A phenylalanine, the only aromatic residue in the site, sits on a helix of the target, a 2Fe-2S ferredoxin from Nitrobacteraceae. The binder is a nanobody, numbered sequentially along its chain. All structures and outcomes here are computed rather than measured, and may be mistaken.

Target: MAKINFTDHAGTTRTVDAETGSTVMEAAIRNAIPGIEAECGGACACATCHVYVDEAWRAKVGDPTPMEEDMLDFGYDVRPNSRLSCQIKVTDELDGLVVSTPERQA

Starting nanobody: QVQLQESGGGLVQAGGSLRLSCAASAADFSNYTMGWYRQAPGKERAAAAAAYRNGGTVAADSVKGRFTISRDNAKNTVYLQMNSLKPEDTAVYYCAAFRLSRPLTVYWGQGTQVTVSS

Backbone model:
């Protein structure tokens, strides 16, 4: 289990427990996190599961692959710290992870 | 493996219209997110429009209101209707199919040339 902190556009943070081996998107959907609109309800949703990774966590989360970057090009308000939450696997090393959601999804 | 074949490109006058087609050889086409990208001479490839599995679509700001993406899952085909074309739209247009997996996988077509004359 790892705790994940989701901060919405208004600045409200919601902390959820996520199963190791799941994805950040799955944790968001299970806990009804506003601002995550997965296209397929749990399978990789591409640009509709977009999050910003807090700068302190970027090294542990890692950079998107070129293929993820291609999909992110369709995202709303994409930034250097943007990731698709379906591509971030939950590990014990990510316990305390901080992400924020964009104002809307594409 | 998925193979993508674009068609419908060509030469058109500014203000005109073209419809691009992309036929996919995929047994599970409905599970792919489909996209159109374009690469103008001397520029990096840029996103133009995408059609998600659930029927949602998105278009880049530069083409909103002029380009419309659609898909026909029964025909394994995605379309790009391009209206009010400008010389700036001149580019090679590429079809892309995204398999929504971990890691994410993308397949590219060979591209079709669109040339918009002034």
């Amino acid at each position: 289990m790892a705790k994940i902190n989701f901060t919405d556009h208004a600045g409200t943070t919601r902390t959820v427990d996520a199963e190791t081996g799941s994805t950040v998107m799955e944790a968001a959907i299970r806990n009804a996190i506003p601002g995550i609109e997965a296209e397929c309800g749990g399978a990789c949703a591409c640009a509709t599961c977009h999050v910003y990774v807090d700068e302190a966590w970027r090294a542990k989360v890692g950079d998107p692959t070129p293929m993820e970057e291609d999909m992110l090009d369709f995202g709303y308000d994409v930034r250097p710290n943007s990731r698709l939450s379906c591509q971030i696997k939950v590990t014990d090393e990510l316990d305390g992870l901080v992400v924020s959601t964009p104002e809307r999804q594409a | 493996q998925v193979q993508l074949q674009e068609s419908g490109g060509g030469l058109v006058q500014a203000g005109g219209s073209l419809r691009l087609s992309c036929a996919a050889s995929a047994a599970d086409f409905s599970n792919y997110t489909m996209g159109w990208y374009r690469q103008a001479p001397g520029k990096e490839r840029a996103a133009a429009a995408a059609a998600y599995r659930n029927g949602g679509t998105v278009a880049a700001d530069s083409v909103k209101g002029r380009f419309t993406i659609s898909r026909d899952n029964a025909k394994n085909t995605v379309y790009l209707q391009m209206n009010s074309l400008k010389p700036e739209d001149t580019a090679v247009y590429y079809c892309a199919a995204f398999r929504l997996s971990r890691p994410l996988t993308v397949y590219w077509g060979q591209g079709t040339q669109v040339t918009v004359s002034s």

That phenylalanine, F74, lies against the nanobody's Y37, A47, A50 and V58. Nearby, the target's D70 forms a salt bridge with framework R45, while CDR3 reaches the target's M67, M71, Q87 and a cysteine-rich loop. Each design alters the template, the best sequence so far.

The binder's T33 in CDR1 touches the target's M71, Y52 in CDR2 meets A47 and T48, and R102 in CDR3 rests on T23. Do T33->D, Y52->F and R102->Y improve, impair or maintain binding? They likely improve it greatly, and this design becomes the template. D33 touches the target's A45 and hydrogen-bonds to the C46 backbone, F52 covers A45 and A47, and Y102 lies against Q87 and K89. An aspartate may suit the loop's backbone amides, and a ring may suit K89 better than a like charge, though no substitution is isolated.

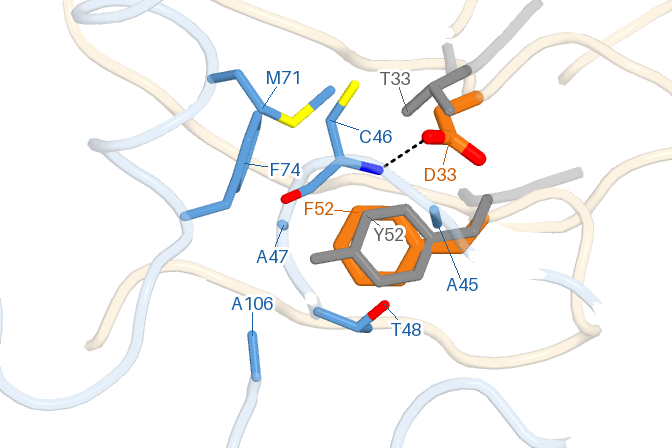
Y52->F and T33->D near the target's A45, C46, A47 and M71, with old side chains gray, new ones orange and target residues blue. Here and below, any dashes link polar atoms that lie close in one sampled model; the text goes by what most predictions agree on, which may be fewer bonds.

The binder's A50 touches the target's F74, S101 and L104 make backbone hydrogen bonds to Q87, and L104 also contacts M67. Had the template carried A50->S, S101->T and L104->S, would it hold on more firmly? No, far less firmly by prediction, and no reliable pose emerges. Small polar serines are plausibly poor partners for the target's phenylalanine and methionine.

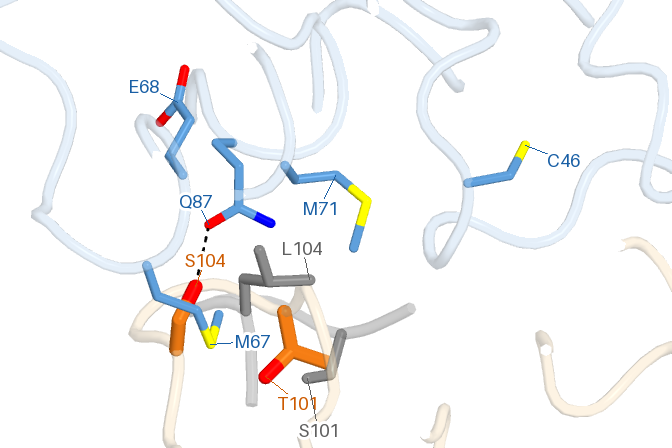
L104->S and S101->T beside the target's M67, E68, M71 and Q87.

The binder's D33 and R53 hydrogen-bond to the target's backbone at C46 and C44, while L104 meets M67 and Q87. After D33->E, R53->S and L104->S, does the nanobody bind more or less avidly? Much less avidly, the model suggests, and it cannot place the binder with confidence. Serine at 104 recurs, casting suspicion on the lost leucine, but a longer acid at 33 could also fit badly.

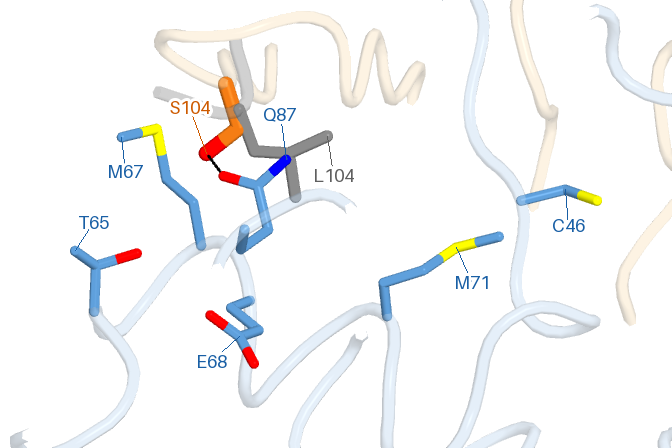
L104->S with the target's M67, E68, M71 and Q87.

In CDR3, F98 rests on the target's D70 and M71, L100 on M25, C44, C46 and C86, and Y102 on Q87 and K89. What do F98->G, L100->K and Y102->R do to binding? They likely impair it severely, leaving the pose uncertain. Removing a ring and pushing a charge among the target's cysteines could each be costly.

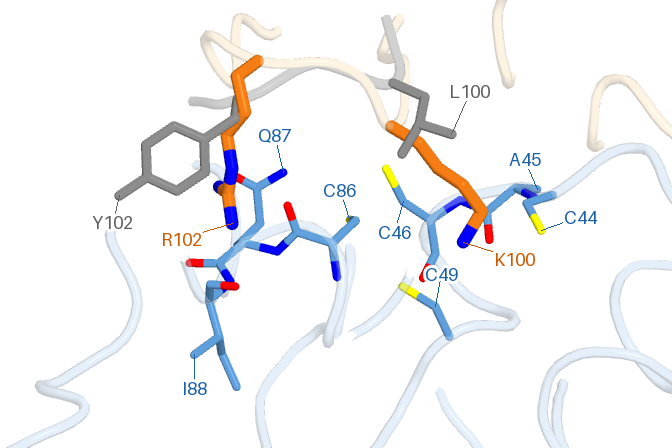
L100->K and Y102->R laid onto the template's pose, near the target's C44, C46, C86 and Q87.

The binder's A50 meets the target's F74, F52 covers A45 and A47, and P103 grazes Q87. Would A50->T, F52->L and P103->L give a firmer hold? No, a far weaker one is predicted, with no dependable pose. Threonine may crowd F74, leucine lacks the ring's flat face, and losing proline could loosen CDR3.

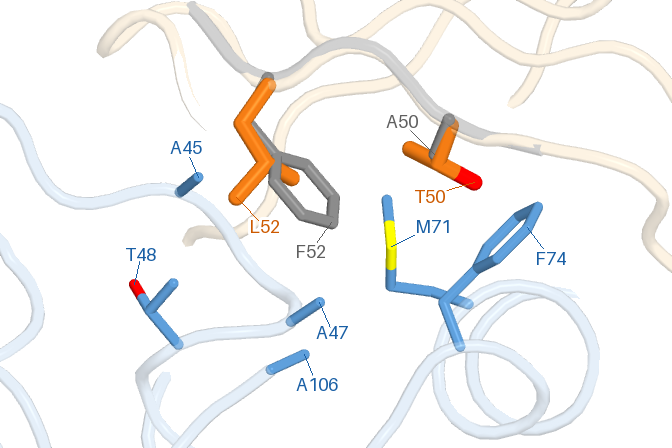
F52->L and A50->T laid onto the template's pose, near the target's A45, A47 and F74.

The binder's R53 bonds to the target's C44 backbone, S101 bonds to Q87, and V106 touches M67. Is binding more or less avid after R53->S, S101->T and V106->A? Apparently neither; predicted binding is about unchanged, and the template stays. S53 only brushes the target's A45, while T101 and A106 keep the old contacts. The arginine's hydrogen bond therefore seems dispensable.

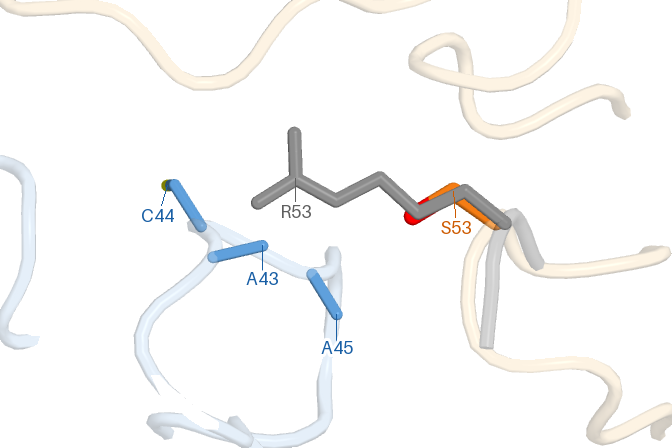
R53->S beside the target's A43, C44 and A45.

The binder's F52 lies on the target's A45 and A47, L100 by its cysteines, and Y102 on Q87 and K89. Should F52->R, L100->Y and Y102->L help, hurt or make no difference? They likely hurt. R52 shifts to the target's T48 and bonds to its A106 backbone, Y100 meets A45, M71 and C86, and L102 keeps the tyrosine's partners. The new hydrogen bond perhaps cannot repay the lost packing on A47, C44 and C46.

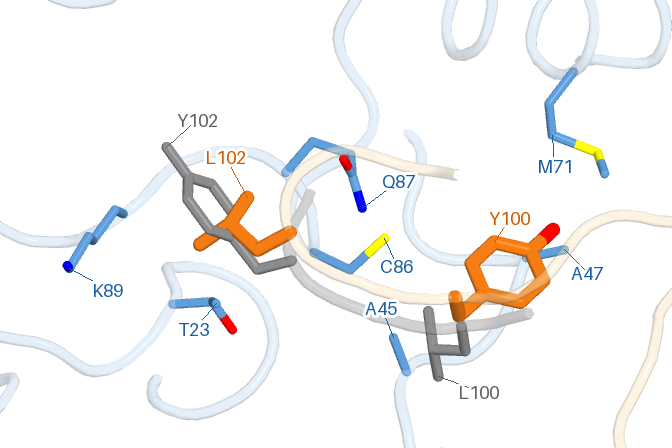
L100->Y and Y102->L among the target's A45, M71, C86, Q87 and K89.

The binder's D33 engages the target's A45 and C46, F98 presses on D70 and M71, and P103 skims Q87. With D33->N, F98->V and P103->Q, would the grip be firmer? No, it is expected to be much weaker, and the model settles on no trustworthy pose. Valine probably cannot cover the helix as a ring does, though the lost charge or proline may also matter.

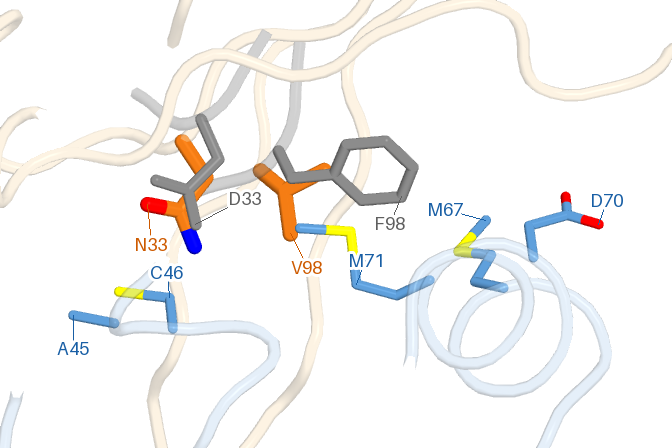
D33->N and F98->V near the target's A45, C46, D70 and M71.

The binder's S101 bonds to the target's Q87, L104 contacts Q87 and M67, and V106 touches M67. Do S101->T, L104->M and V106->A make binding more or less avid? More avid, according to the prediction, and this becomes the template. The old contacts persist and M104 also reaches the target's E68. Elsewhere, F52 gains M71, R53 meets A45, and N54 bonds to the E39 backbone. The other two substitutions appeared in a neutral design, so flexible methionine is the likeliest contributor, although that design also altered position 53.

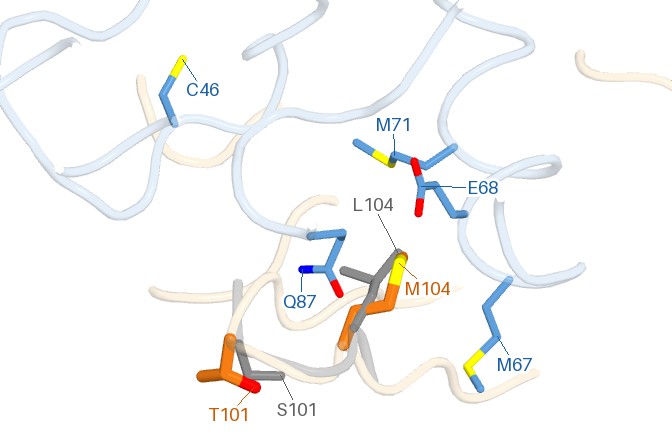
L104->M and S101->T beside the target's M67, E68, M71 and Q87.

Now the binder's L100 touches the target's C46 and C86, T101 bonds to Q87, and M104 spans M67, E68 and Q87. Do L100->V, T101->R and M104->L improve, impair or maintain binding? They likely impair it. R101 and L104 keep their predecessors' partners, but V100 leaves the cysteines for M71, and the F52 contact with M71 and the N54 bond to E39 vanish. Valine may be too short to reach the loop.

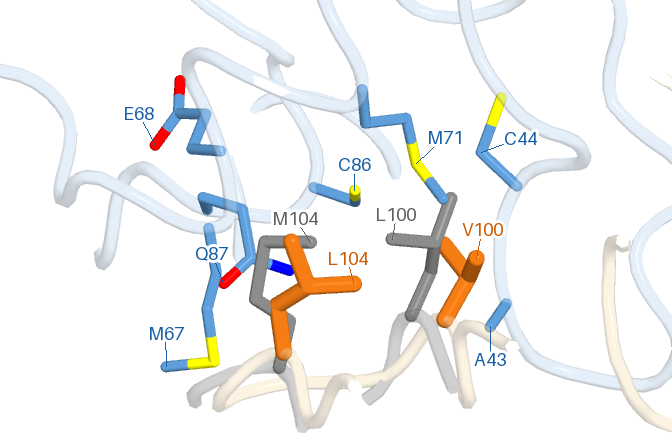
M104->L and L100->V near the target's C44, M67, E68, M71 and Q87.

In the binder, G35 of CDR1 barely reaches the target's F74, R53 touches A45, and R99 has no lasting partner. Would it hold more firmly with G35->N, R53->S and R99->L? Yes, more firmly by prediction, making this the new template. N35 packs against the target's F74, S53 grazes A43, L99 still has no steady contact, and F98 gains M67. Asparagine plausibly fills space that glycine left empty, though the contacts cannot reveal any role for L99.

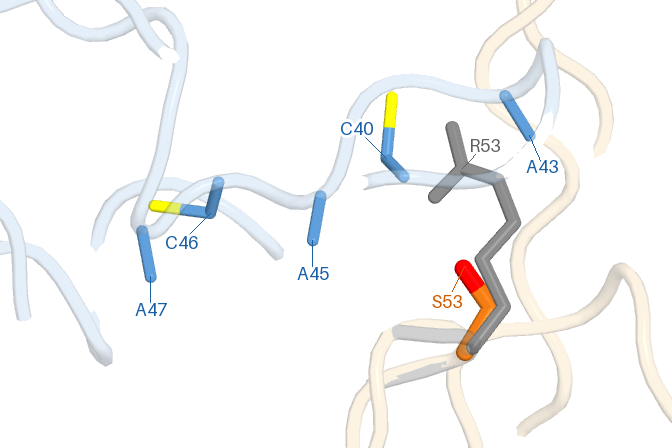
R53->S near the target's C40, A43, A45 and C46.

In this template, D33 touches the target's A45 and M71, F52 covers A47, M71 and F74, and N54 brushes E39 and T48. After D33->K, F52->I and N54->V, is binding more or less avid? Far less avid, the model indicates. K33 keeps only M71, I52 and V54 lose steady contact, and M104 slips off M71. A branched side chain at 52 apparently cannot bridge the target's loop and helix as the ring does.

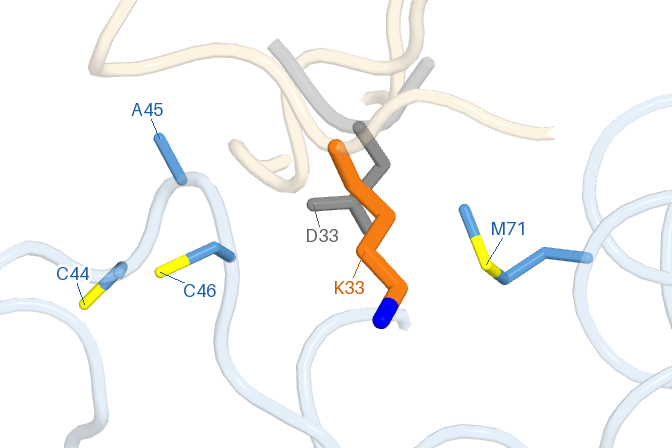
D33->K near the target's C44, A45, C46 and M71.

The binder's D33 meets the target's A45 and M71, F98 spans M67, D70 and M71, and Y102 rests on T23, Q87 and K89. How do D33->G, F98->I and Y102->R affect binding? They likely impair it sharply. R102 gives up K89 and bonds to the C86 backbone, while G33 and I98 make no lasting contact. The binder's L100 also loses M71, and its W108 loses D70, suggesting that the hold on the helix unravels.

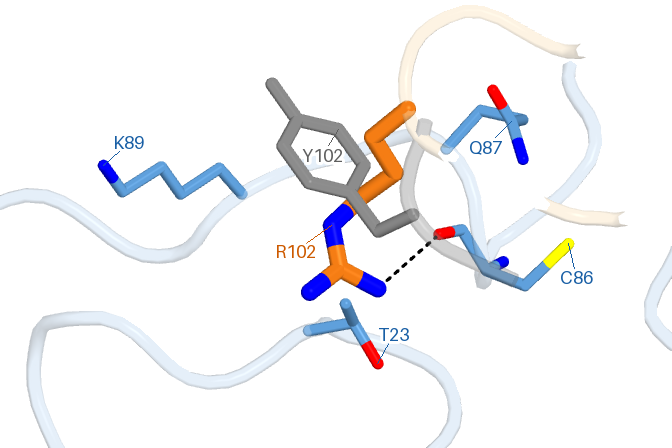
Y102->R with the target's T23, C86, Q87 and K89.

The binder's D33 and L100 both touch the target's A45 and M71, L100 also reaches C44, and P103 grazes Q87. Would D33->K, L100->G and P103->H tighten the hold? No, it is predicted to be far looser, with no convincing pose. Reversing a charge and deleting a hydrophobic side chain beside the same target loop could both contribute.

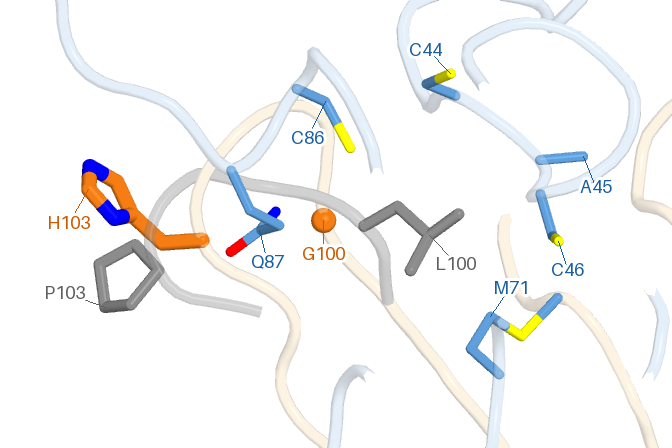
L100->G and P103->H laid onto the template's pose, near the target's C44, A45, M71 and Q87.

The binder's N35 lies against the target's F74, T101 bonds to Q87, and A106 touches M67. Does it bind more or less avidly after N35->G, T101->S and A106->V? Less avidly, by prediction. S101 and V106 retain those contacts, but G35 hardly reaches F74, F52 loses M71 and F98 loses M67. Since the exchanges at 101 and 106 were part of a neutral design earlier, this supports a role for N35 without proving it.

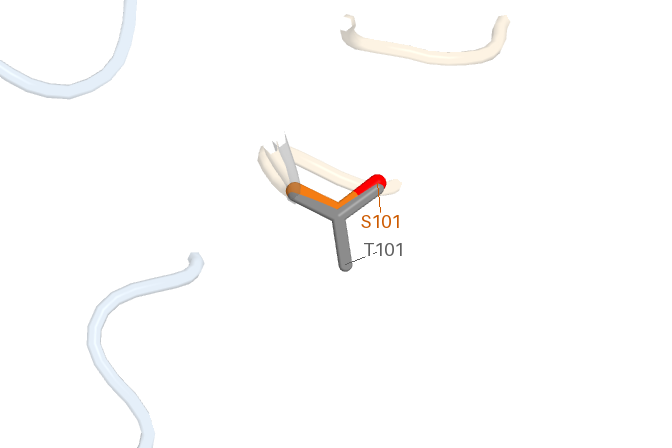
T101->S, with no target residue close enough to be drawn.

The binder's F52 covers the target's A47, M71 and F74, T101 bonds to Q87, and M104 contacts M67, E68, M71 and Q87. Do F52->I, T101->N and M104->I improve, impair or maintain binding? They likely impair it greatly. N101 keeps its bond, but I52 only skims A45, and I104 loses M71 and the backbone bond to Q87. D33 also leaves M71, and Y102 leaves T23. Isoleucine, branching close to the backbone, may fit poorly at both positions.

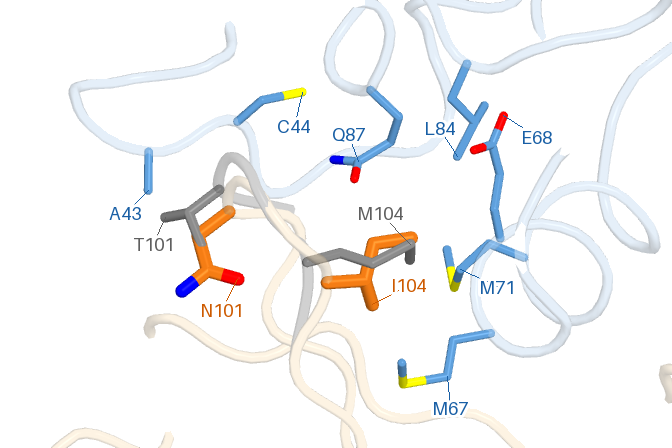
M104->I and T101->N near the target's M67, E68, M71 and Q87.

The best design overall carries T33->D, G35->N, Y52->F, R53->S, R99->L, S101->T, R102->Y, L104->M and V106->A. It has a confidently modelled interface and is predicted to bind far better than the start.

Final nanobody: QVQLQESGGGLVQAGGSLRLSCAASAADFSNYDMNWYRQAPGKERAAAAAAFSNGGTVAADSVKGRFTISRDNAKNTVYLQMNSLKPEDTAVYYCAAFLLTYPMTAYWGQGTQVTVSS

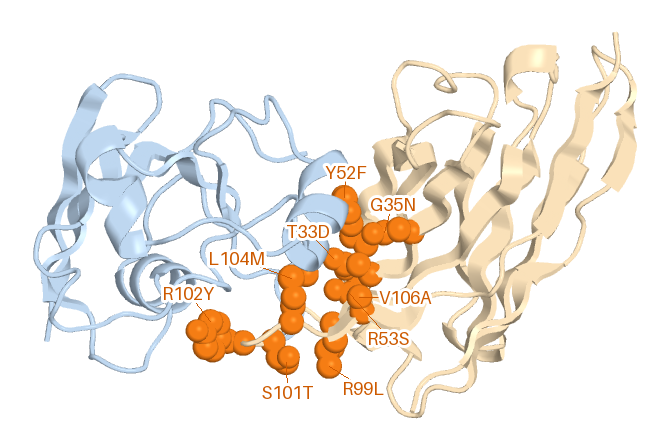
The whole final complex, with the target pale blue, the binder pale orange and side chains that differ from the start as orange spheres.

The predictions favor a binder that closely covers the target's M67, M71 and F74 while reaching the cysteine-rich loop and Q87. That means phenylalanines at binder positions 52 and 98, leucine at 100, tyrosine at 102, and methionine, or else leucine, at 104. Aspartate at 33 suits the gap between loop and helix, and N35 and a small A50 suit F74. Framework Y37 and R45, never varied, engage the target's D70. Positions 53, 101 and 106 look more tolerant, the bond from 101 being made by its backbone.

Since substitutions always came in groups, individual preferences remain inferences. The predictions disfavor removing the rings at 52 and 98, replacing D33 or P103, shortening or charging L100, and putting serine or isoleucine at 104.